Scientist: The target is a HigA-family addiction module antidote protein from an unclassified Novosphingobium: MPVSGRRREPMIEPEISLALHPGDWFRTAIVEPYGVDLIELAHHLGFTREHLTALLHGVRPLDHVSAVRLEEAFGVSSEWLLRMQESFDLAQAGQRG

The starting binder is a nanobody, numbered sequentially rather than by an antibody scheme: QVQLVESGGGLVQAGDSLTLSCAASGRTSSLRLVGWFRQHPGKEREFVASINLRIGLKYYADSVKGRFTISRDDVKNMVYLQMNSLKPEDTAVYYCAAAWTGIDPDIPGGYDYWGQGTQVTVSS

The predicted pose of the binder on its target:
């Protein structure tokens, strides 16, 4: 039986003025809790250390290639990470007007 | 559809070394983590070490850092735990575990497959 007659209230997704950068999320969720060496991590992921550091602190956007590399290595959805980057970008643009 | 078989356990004296092996078979190409956990009598499984198979990143519990080394042989689908400077408190059943994701390397609930365990006993 379909879910006819059953109604869910609309989900409101508030505008996120402080949206989390996906690199910052990865740094705090995956890297920092385990004391991962950034030089080793950059080498294993195929990034320069400078690029990885900038990404982990939200200075650089997460691009498609990087999102796929993170998915391949850790199983985190690259689509989810890219949506997080898009949300961050929109929030920053809204703040600057 | 993944099977894990541990081997190499046994009885040793304090200060000795021992190498545990974990043989993985089945559909292993999608695995991201292989880890070792241990269970002392009457206690919950605790994390020992794990390796991310995709990028080679290794994780260790503080209690074994500097004494234990995790490594792998991709050709043989084997993961090894080299245990040096063994102490009586290392006595436990050691389990190999594997996971599809590369997150939560130290949490048993993050692992999808488990071996049967191998006993390591370290006498003083």
């Amino acid at each position: 039986m379909p879910v006819s007659g059953r109604r869910r209230e609309p989900m409101i997704e508030p505008e996120i003025s402080l949206a989390l950068h996906p690199g910052d999320w990865f740094r705090t969720a995956i890297v920092e809790p385990y004391g991962v060496d950034l030089i080793e991590l950059a080498h294993h992921l195929g990034f320069t250390r400078e690029h990885l550091t900038a990404l982990l602190h939200g200075v650089r956007p997460l691009d498609h290639v990087s999102a796929v590399r993170l998915e391949e290595a850790f199983g985190v959805s690259s689509e989810w990470l890219l949506r997080m980057q898009e949300s961050f970008d929109l929030a920053q643009a809204g703040q600057r007007g | 559809q993944v099977q894990l078989v541990e081997s190499g356990g046994g009885l040793v004296q304090a200060g000795d070394s021992l190498t545990l092996s974990c043989a993985a078979s089945g559909r292993t190409s999608s695995l991201r983590l292989v880890g070792w956990f241990r269970q002392h009598p009457g206690k919950e499984r605790e994390f020992v070490a794990s390796i991310n198979l995709r990028i080679g990143l290794k994780y260790y519990a503080d209690s074994v850092k500097g004494r234990f080394t995790i490594s792998r042989d991709d050709v043989k689908n084997m993961v090894y735990l080299q245990m040096n400077s063994l102490k009586p408190e290392d006595t436990a059943v050691y389990y190999c575990a594997a996971a599809w994701t590369g997150i939560d390397p130290d949490i048993p609930g993050g692992y999808d497959y488990w071996g049967q365990g191998t006993q390591v006993t370290v006498s003083s």

Where does it sit?

Colleague: On a mostly helical patch, including the target's Ile30, His44 and Glu71 to Phe74, with Tyr34, Val36 and Gly75 in loops. All structures and binding effects here are computed, not measured. Each variant is built on and compared with the best design so far, the reference.

Scientist: Take R32A, R54Y and P105F. In the binder, CDR1's Arg32 hydrogen-bonds to the backbone of target Glu71 and Glu72, CDR2's Arg54 to that of Glu72, and CDR3's Pro105 rests on target Tyr34. Is binding predicted to suffer?

Colleague: Yes, severely, and no reliable pose emerges. Neither replacement reproduces arginine's long, charged hydrogen-bond donor, though the three mutations can't be separated.

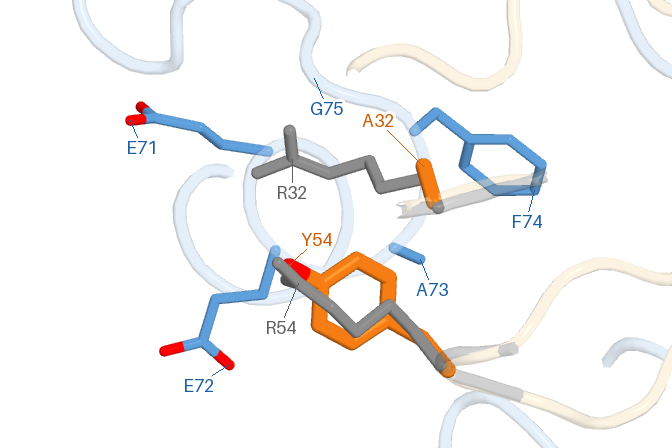
R32A and R54Y overlaid on the reference pose near target Glu71 to Gly75, with old side chains gray, new ones orange and target residues blue. Each close-up shows one of several predicted models, with close polar atoms joined by dashes; a bond that most other predictions lack is treated as absent in the text.

Scientist: R32Q changes that arginine again, and N52D replaces CDR2's Asn52, which hydrogen-bonds to the target's Ala73 backbone. Do they make a better predicted binder?

Colleague: No, a far worse one, with its placement uncertain. Removing a positive charge and adding a negative one probably suits neither backbone carbonyls nor the neighboring glutamates.

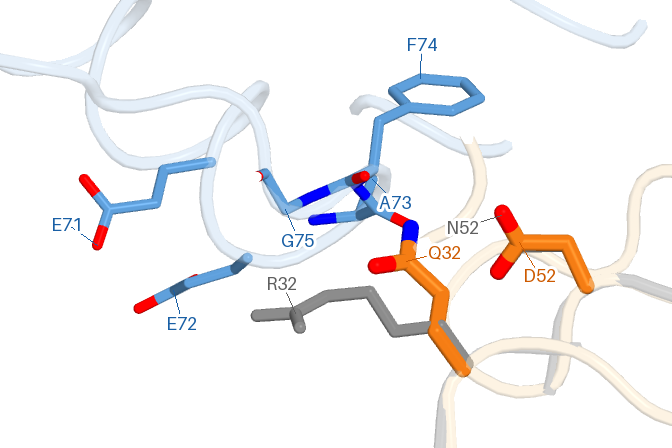
R32Q and N52D overlaid near target Glu71 to Gly75.

Scientist: Next, I55L, Y59N and G102P. In CDR2, Ile55 contacts target His44, Ala73 and Phe74, and Tyr59 lies against Tyr34. CDR3's Gly102 hydrogen-bonds to Phe74, backbone to backbone. Is this variant expected to bind less well?

Colleague: Yes, much less well, without a dependable pose. Proline lacks a backbone NH and restricts the loop, while asparagine loses the aromatic ring. Either could matter.

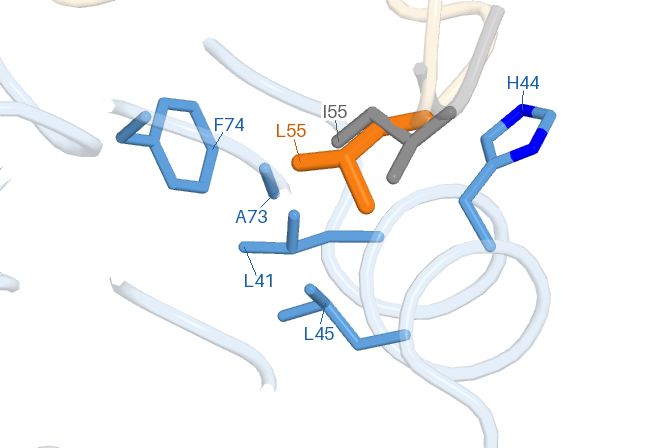
I55L overlaid near target His44, Ala73 and Phe74.

Scientist: R32N shortens the arginine, Y59H changes the ring against target Tyr34, and L57Q replaces CDR2's Leu57, which touches target Val36. Would ordering this give me a better predicted binder?

Colleague: No, a far worse one that can't be confidently placed. Lost reach at 32 and added polarity on a hydrophobic patch are both plausible causes.

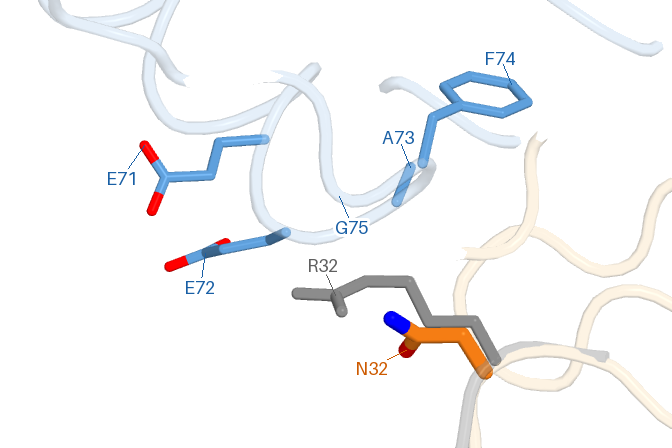
R32N overlaid near target Glu71 to Gly75.

Scientist: Do N52V and P105F, at the contacts with target Ala73 and Tyr34, impair modelled binding?

Colleague: Yes, badly, leaving no trustworthy pose. Valine's side chain can't hydrogen-bond, and phenylalanine may be too bulky.

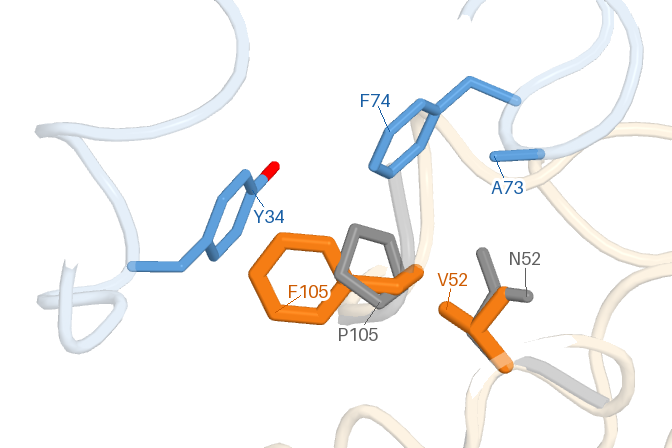
N52V and P105F overlaid near target Tyr34, Ala73 and Phe74.

Scientist: N52Q and I55T alter two residues touching target Ala73, and D104T changes a CDR3 aspartate that grazes Tyr34. Does that make a better binder in the prediction?

Colleague: No, a much worse one, with no clear docking position. Glutamine may overshoot asparagine's hydrogen bond, and threonine offers less hydrophobic surface than isoleucine.

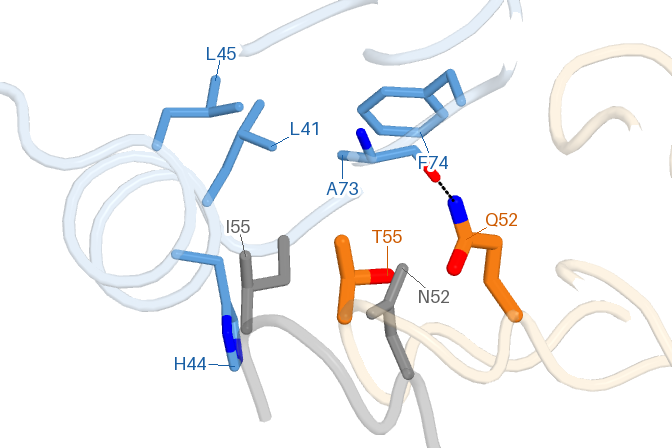
I55T and N52Q near target His44, Ala73 and Phe74.

Scientist: L57V and Y59L shrink the side chains on target Val36 and Tyr34, while D104N neutralizes that aspartate. Is this variant predicted to bind less well?

Colleague: Yes, less well. All three keep their partners, but the pose shifts and binder Ile55 loses target Ala73. Smaller side chains may support CDR2 less snugly.

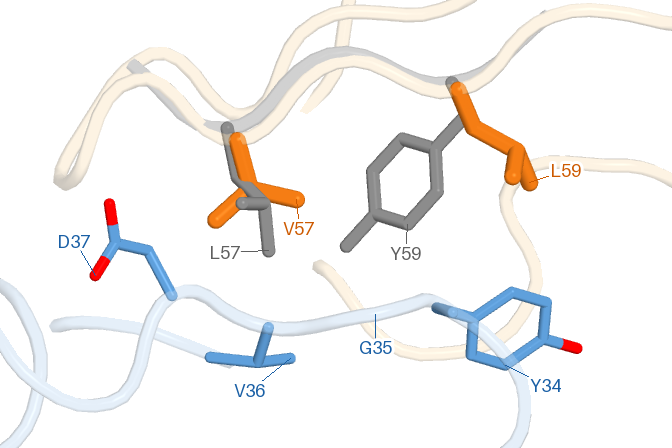
L57V and Y59L near target Tyr34 and Val36, with the old binder overlaid on the new pose.

Scientist: In CDR3, Thr101 brushes target Phe74 and Gly102 bonds to its backbone. Would ordering T101M with G102M get me better expected binding?

Colleague: No, worse. Met101 reaches target Arg8 and Gly75, and Met102 keeps the bond and leans on Phe74. The pose moves, with binder Arg32 now also resting against Glu72 and Ile55 leaving Ala73. The added bulk may displace more than it contributes.

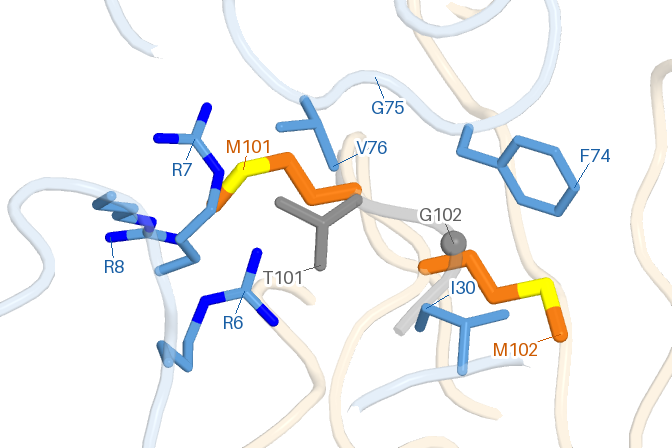
T101M and G102M near target Arg8, Phe74 and Gly75, with the old binder overlaid.

Scientist: R54W replaces the arginine on target Glu72 and Ala73, and P105I the proline on Tyr34. Do they impair predicted binding?

Colleague: Yes, they do. In a shifted pose, Ile105 still touches Tyr34 and Trp54 covers Glu72 and Ala73, but the hydrogen bond to Glu72 is gone, which may explain the loss.

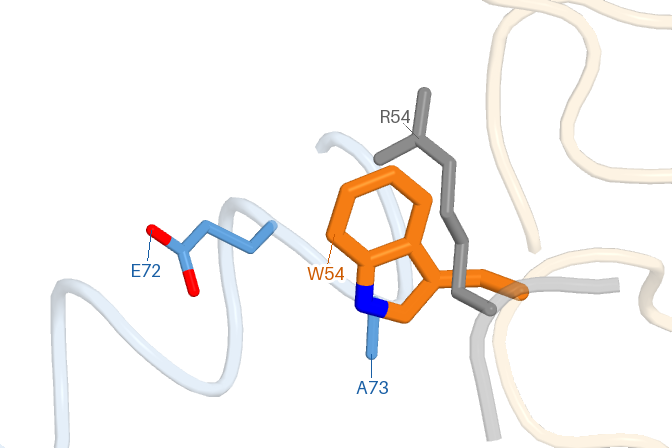
R54W beside target Glu72 and Ala73.

Scientist: R54S and L57S trim the contacts with target Glu72 and Val36. D106G removes CDR3's Asp106 side chain, at a position hydrogen-bonded to Tyr34. Is that a better modelled binder?

Colleague: No, far worse, and no convincing complex forms. Stripping three contacts at once probably leaves too little to hold.

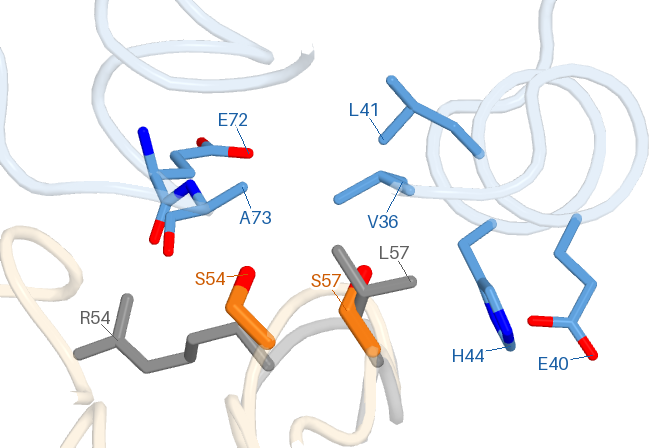
L57S and R54S overlaid near target Val36, Glu72 and Ala73.

Scientist: Is the variant pairing L57V and P105F, against target Val36 and Tyr34, expected to bind less well?

Colleague: Yes, far less well, with no settled pose. An earlier L57V variant still docks and no P105F variant does, so suspicion falls on phenylalanine, though it never appears alone.

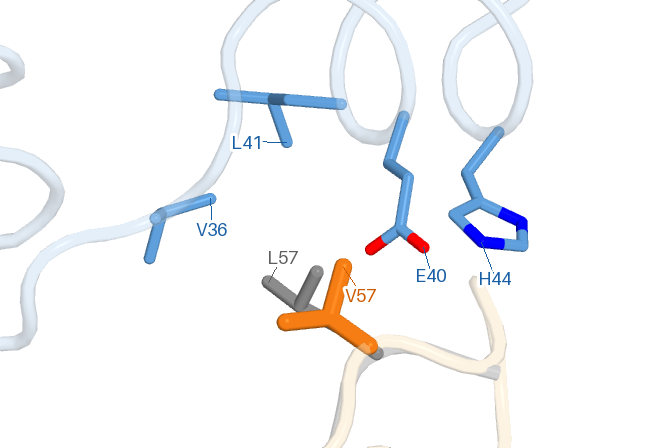
L57V overlaid near target Val36, Glu40 and His44.

Scientist: L57W enlarges the residue on target Val36, and G102L adds a side chain at the backbone bond to Phe74. Would ordering it improve predicted binding?

Colleague: No, it is much worse, and the pose is unreliable. Crowding at either position could be responsible.

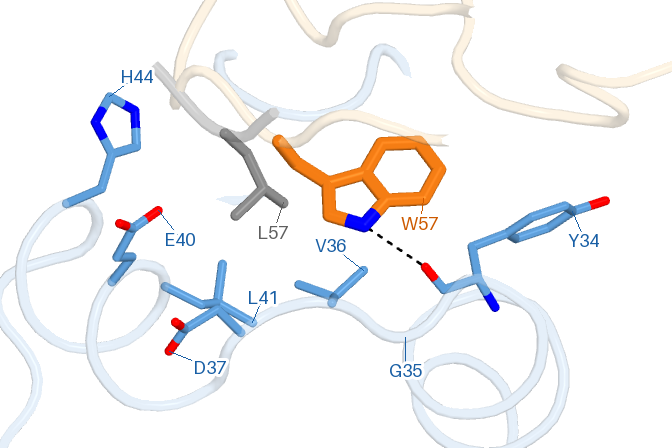
L57W near target Val36, Glu40 and His44.

Scientist: Now T101V, P105V and G110E, all in CDR3. Thr101 skims target Phe74, Pro105 sits on Tyr34, and Gly110 has no steady partner. Do they impair modelled binding?

Colleague: No, they improve it, and this becomes the reference. The pose shifts: Val105 keeps Tyr34 and gains a backbone hydrogen bond to it, and binder Ile103 reaches target Trp25. Val101 grazes Phe74 and Gly75, while Glu110 makes no lasting contact. Replacing proline frees a backbone NH, which may help, but the earlier P105I variant shows no such bond, and no mutation is isolated here.

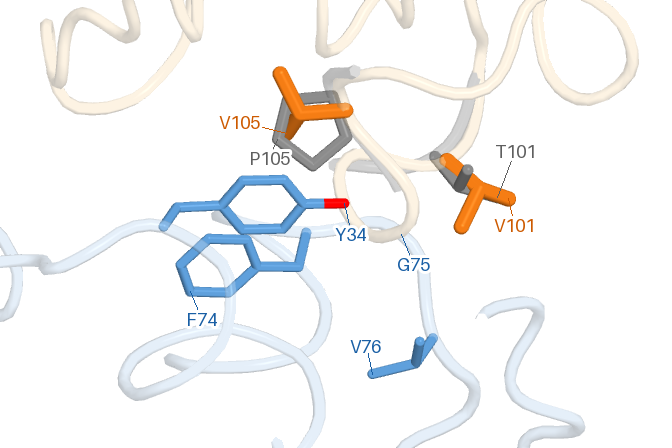
T101V and P105V near target Tyr34, Phe74 and Gly75, with the old binder overlaid.

Scientist: V34M changes the binder's own Val34, in CDR1 with no steady target contact. I107P replaces a CDR3 isoleucine lying on target Arg7. Do they make a better predicted binder?

Colleague: No, it's about the same, so the reference stays. Met34 also lacks a partner, and Pro107 gives up Arg7 and just brushes target Tyr34. That Arg7 contact seems dispensable.

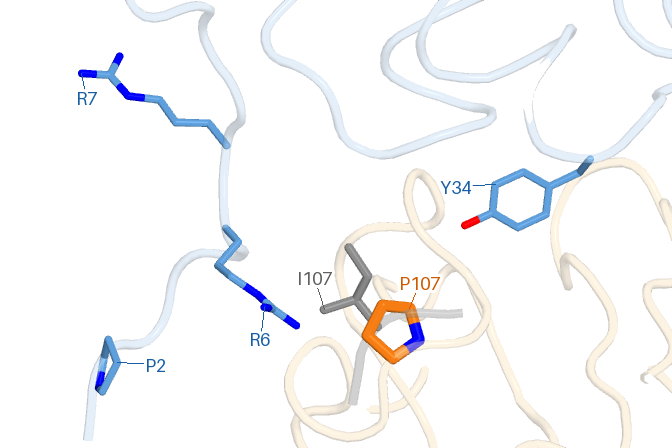
I107P near target Arg7 and Tyr34.

Scientist: N52I and Y59S replace the asparagine bonded to target Ala73 and the ring on Tyr34. Is this variant expected to bind less well?

Colleague: Yes, much less well, without a credible pose. It gives up both a side-chain hydrogen-bond donor and aromatic packing, and either may be costly.

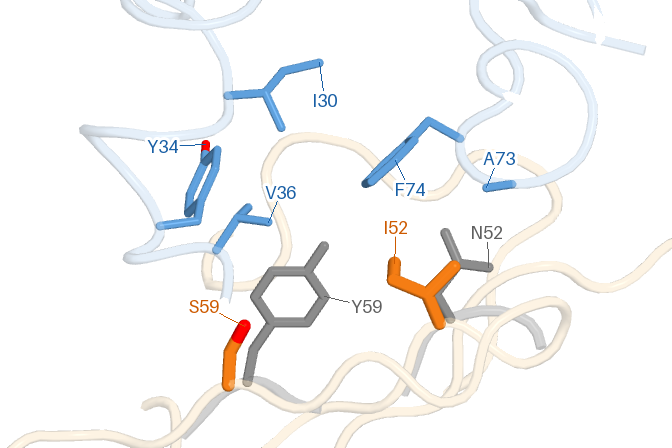
N52I and Y59S near target Tyr34 and Ala73.

Scientist: R32S removes the arginine on target Glu71 and Glu72. L57P replaces the leucine, now touching Val36 and Glu40. Would ordering this give me a better modelled binder?

Colleague: No, a far worse one that can't be placed reliably. Serine probably can't reach those carbonyls, and proline may distort CDR2.

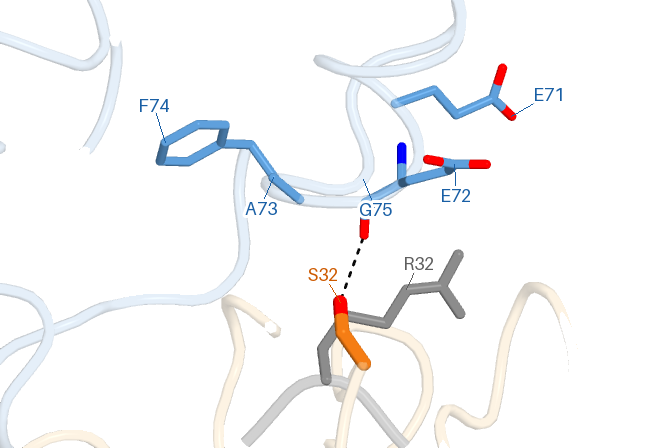
R32S near target Glu71 to Gly75.

Scientist: Consider R54S, G102R and D106G. Arg54 currently rests on target Ala73, Gly102 bonds to Phe74, and Asp106 touches Pro2 and bonds to Tyr34. Is predicted binding impaired?

Colleague: Yes, heavily, with no believable pose. The R54S and D106G pair also fares poorly without G102R, so the new arginine needn't be the cause.

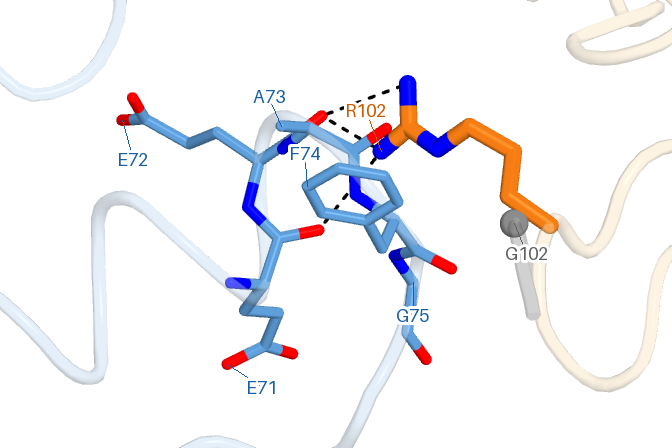
G102R near target Glu71 to Gly75.

Scientist: In CDR3, Trp100 lightly touches target Phe74 and Gly75, and Asp104 now lies against Arg7. Do W100E and D104I make a better predicted binder?

Colleague: Yes, they do, and this becomes the reference. Glu100 has no steady contact, and Ile104 only grazes target Tyr34. Those contacts don't explain the gain; an effect on loop shape is possible.

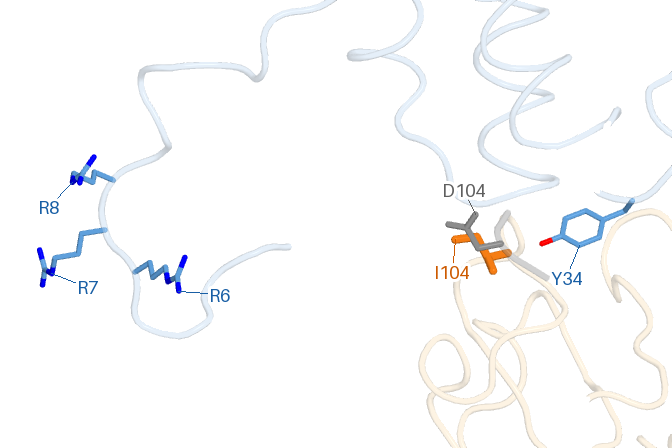
D104I near target Arg7 and Tyr34.

Scientist: Which design comes out best overall?

Colleague: That one, carrying W100E, T101V, D104I, P105V and G110E. It has a confident interface and far better predicted binding than the start: QVQLVESGGGLVQAGDSLTLSCAASGRTSSLRLVGWFRQHPGKEREFVASINLRIGLKYYADSVKGRFTISRDDVKNMVYLQMNSLKPEDTAVYYCAAAEVGIIVDIPGEYDYWGQGTQVTVSS

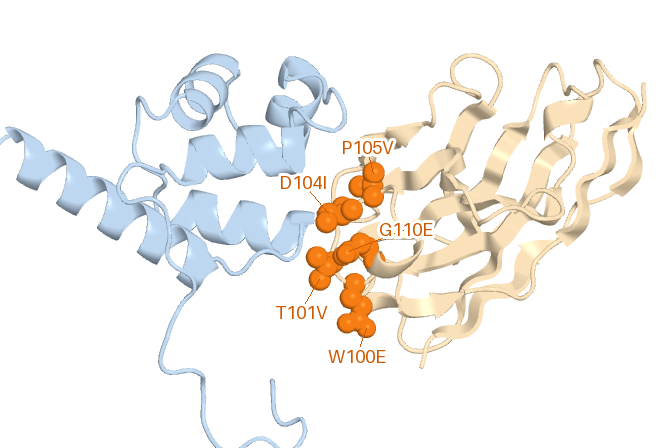
The final complex, with the target pale blue, the binder pale orange and changed side chains as orange spheres.

Scientist: So what does this target want from a binder?

Colleague: The predictions favor hydrogen bonds to the target's Glu71 to Phe74 backbone, from binder Arg32, Arg54, Asn52 and the backbone of Gly102. They favor hydrophobic packing alongside: Ile55 on His44, Ala73 and Phe74; Leu57 on Val36, Glu40, His44 and Phe74; and Ile103 on Trp25, Ile30 and Val76. Target Tyr34 is best served by aromatic Tyr59, hydrogen-bonding Asp106 and compact Val105.

They disfavor replacing the arginines or Asn52, shrinking or adding polarity to the CDR2 packing residues, and putting bulk at 102 or phenylalanine at 105. Room for change lies mainly in CDR3, around the conserved contacts. Since mutations always come in groups, these single-position preferences remain inferences.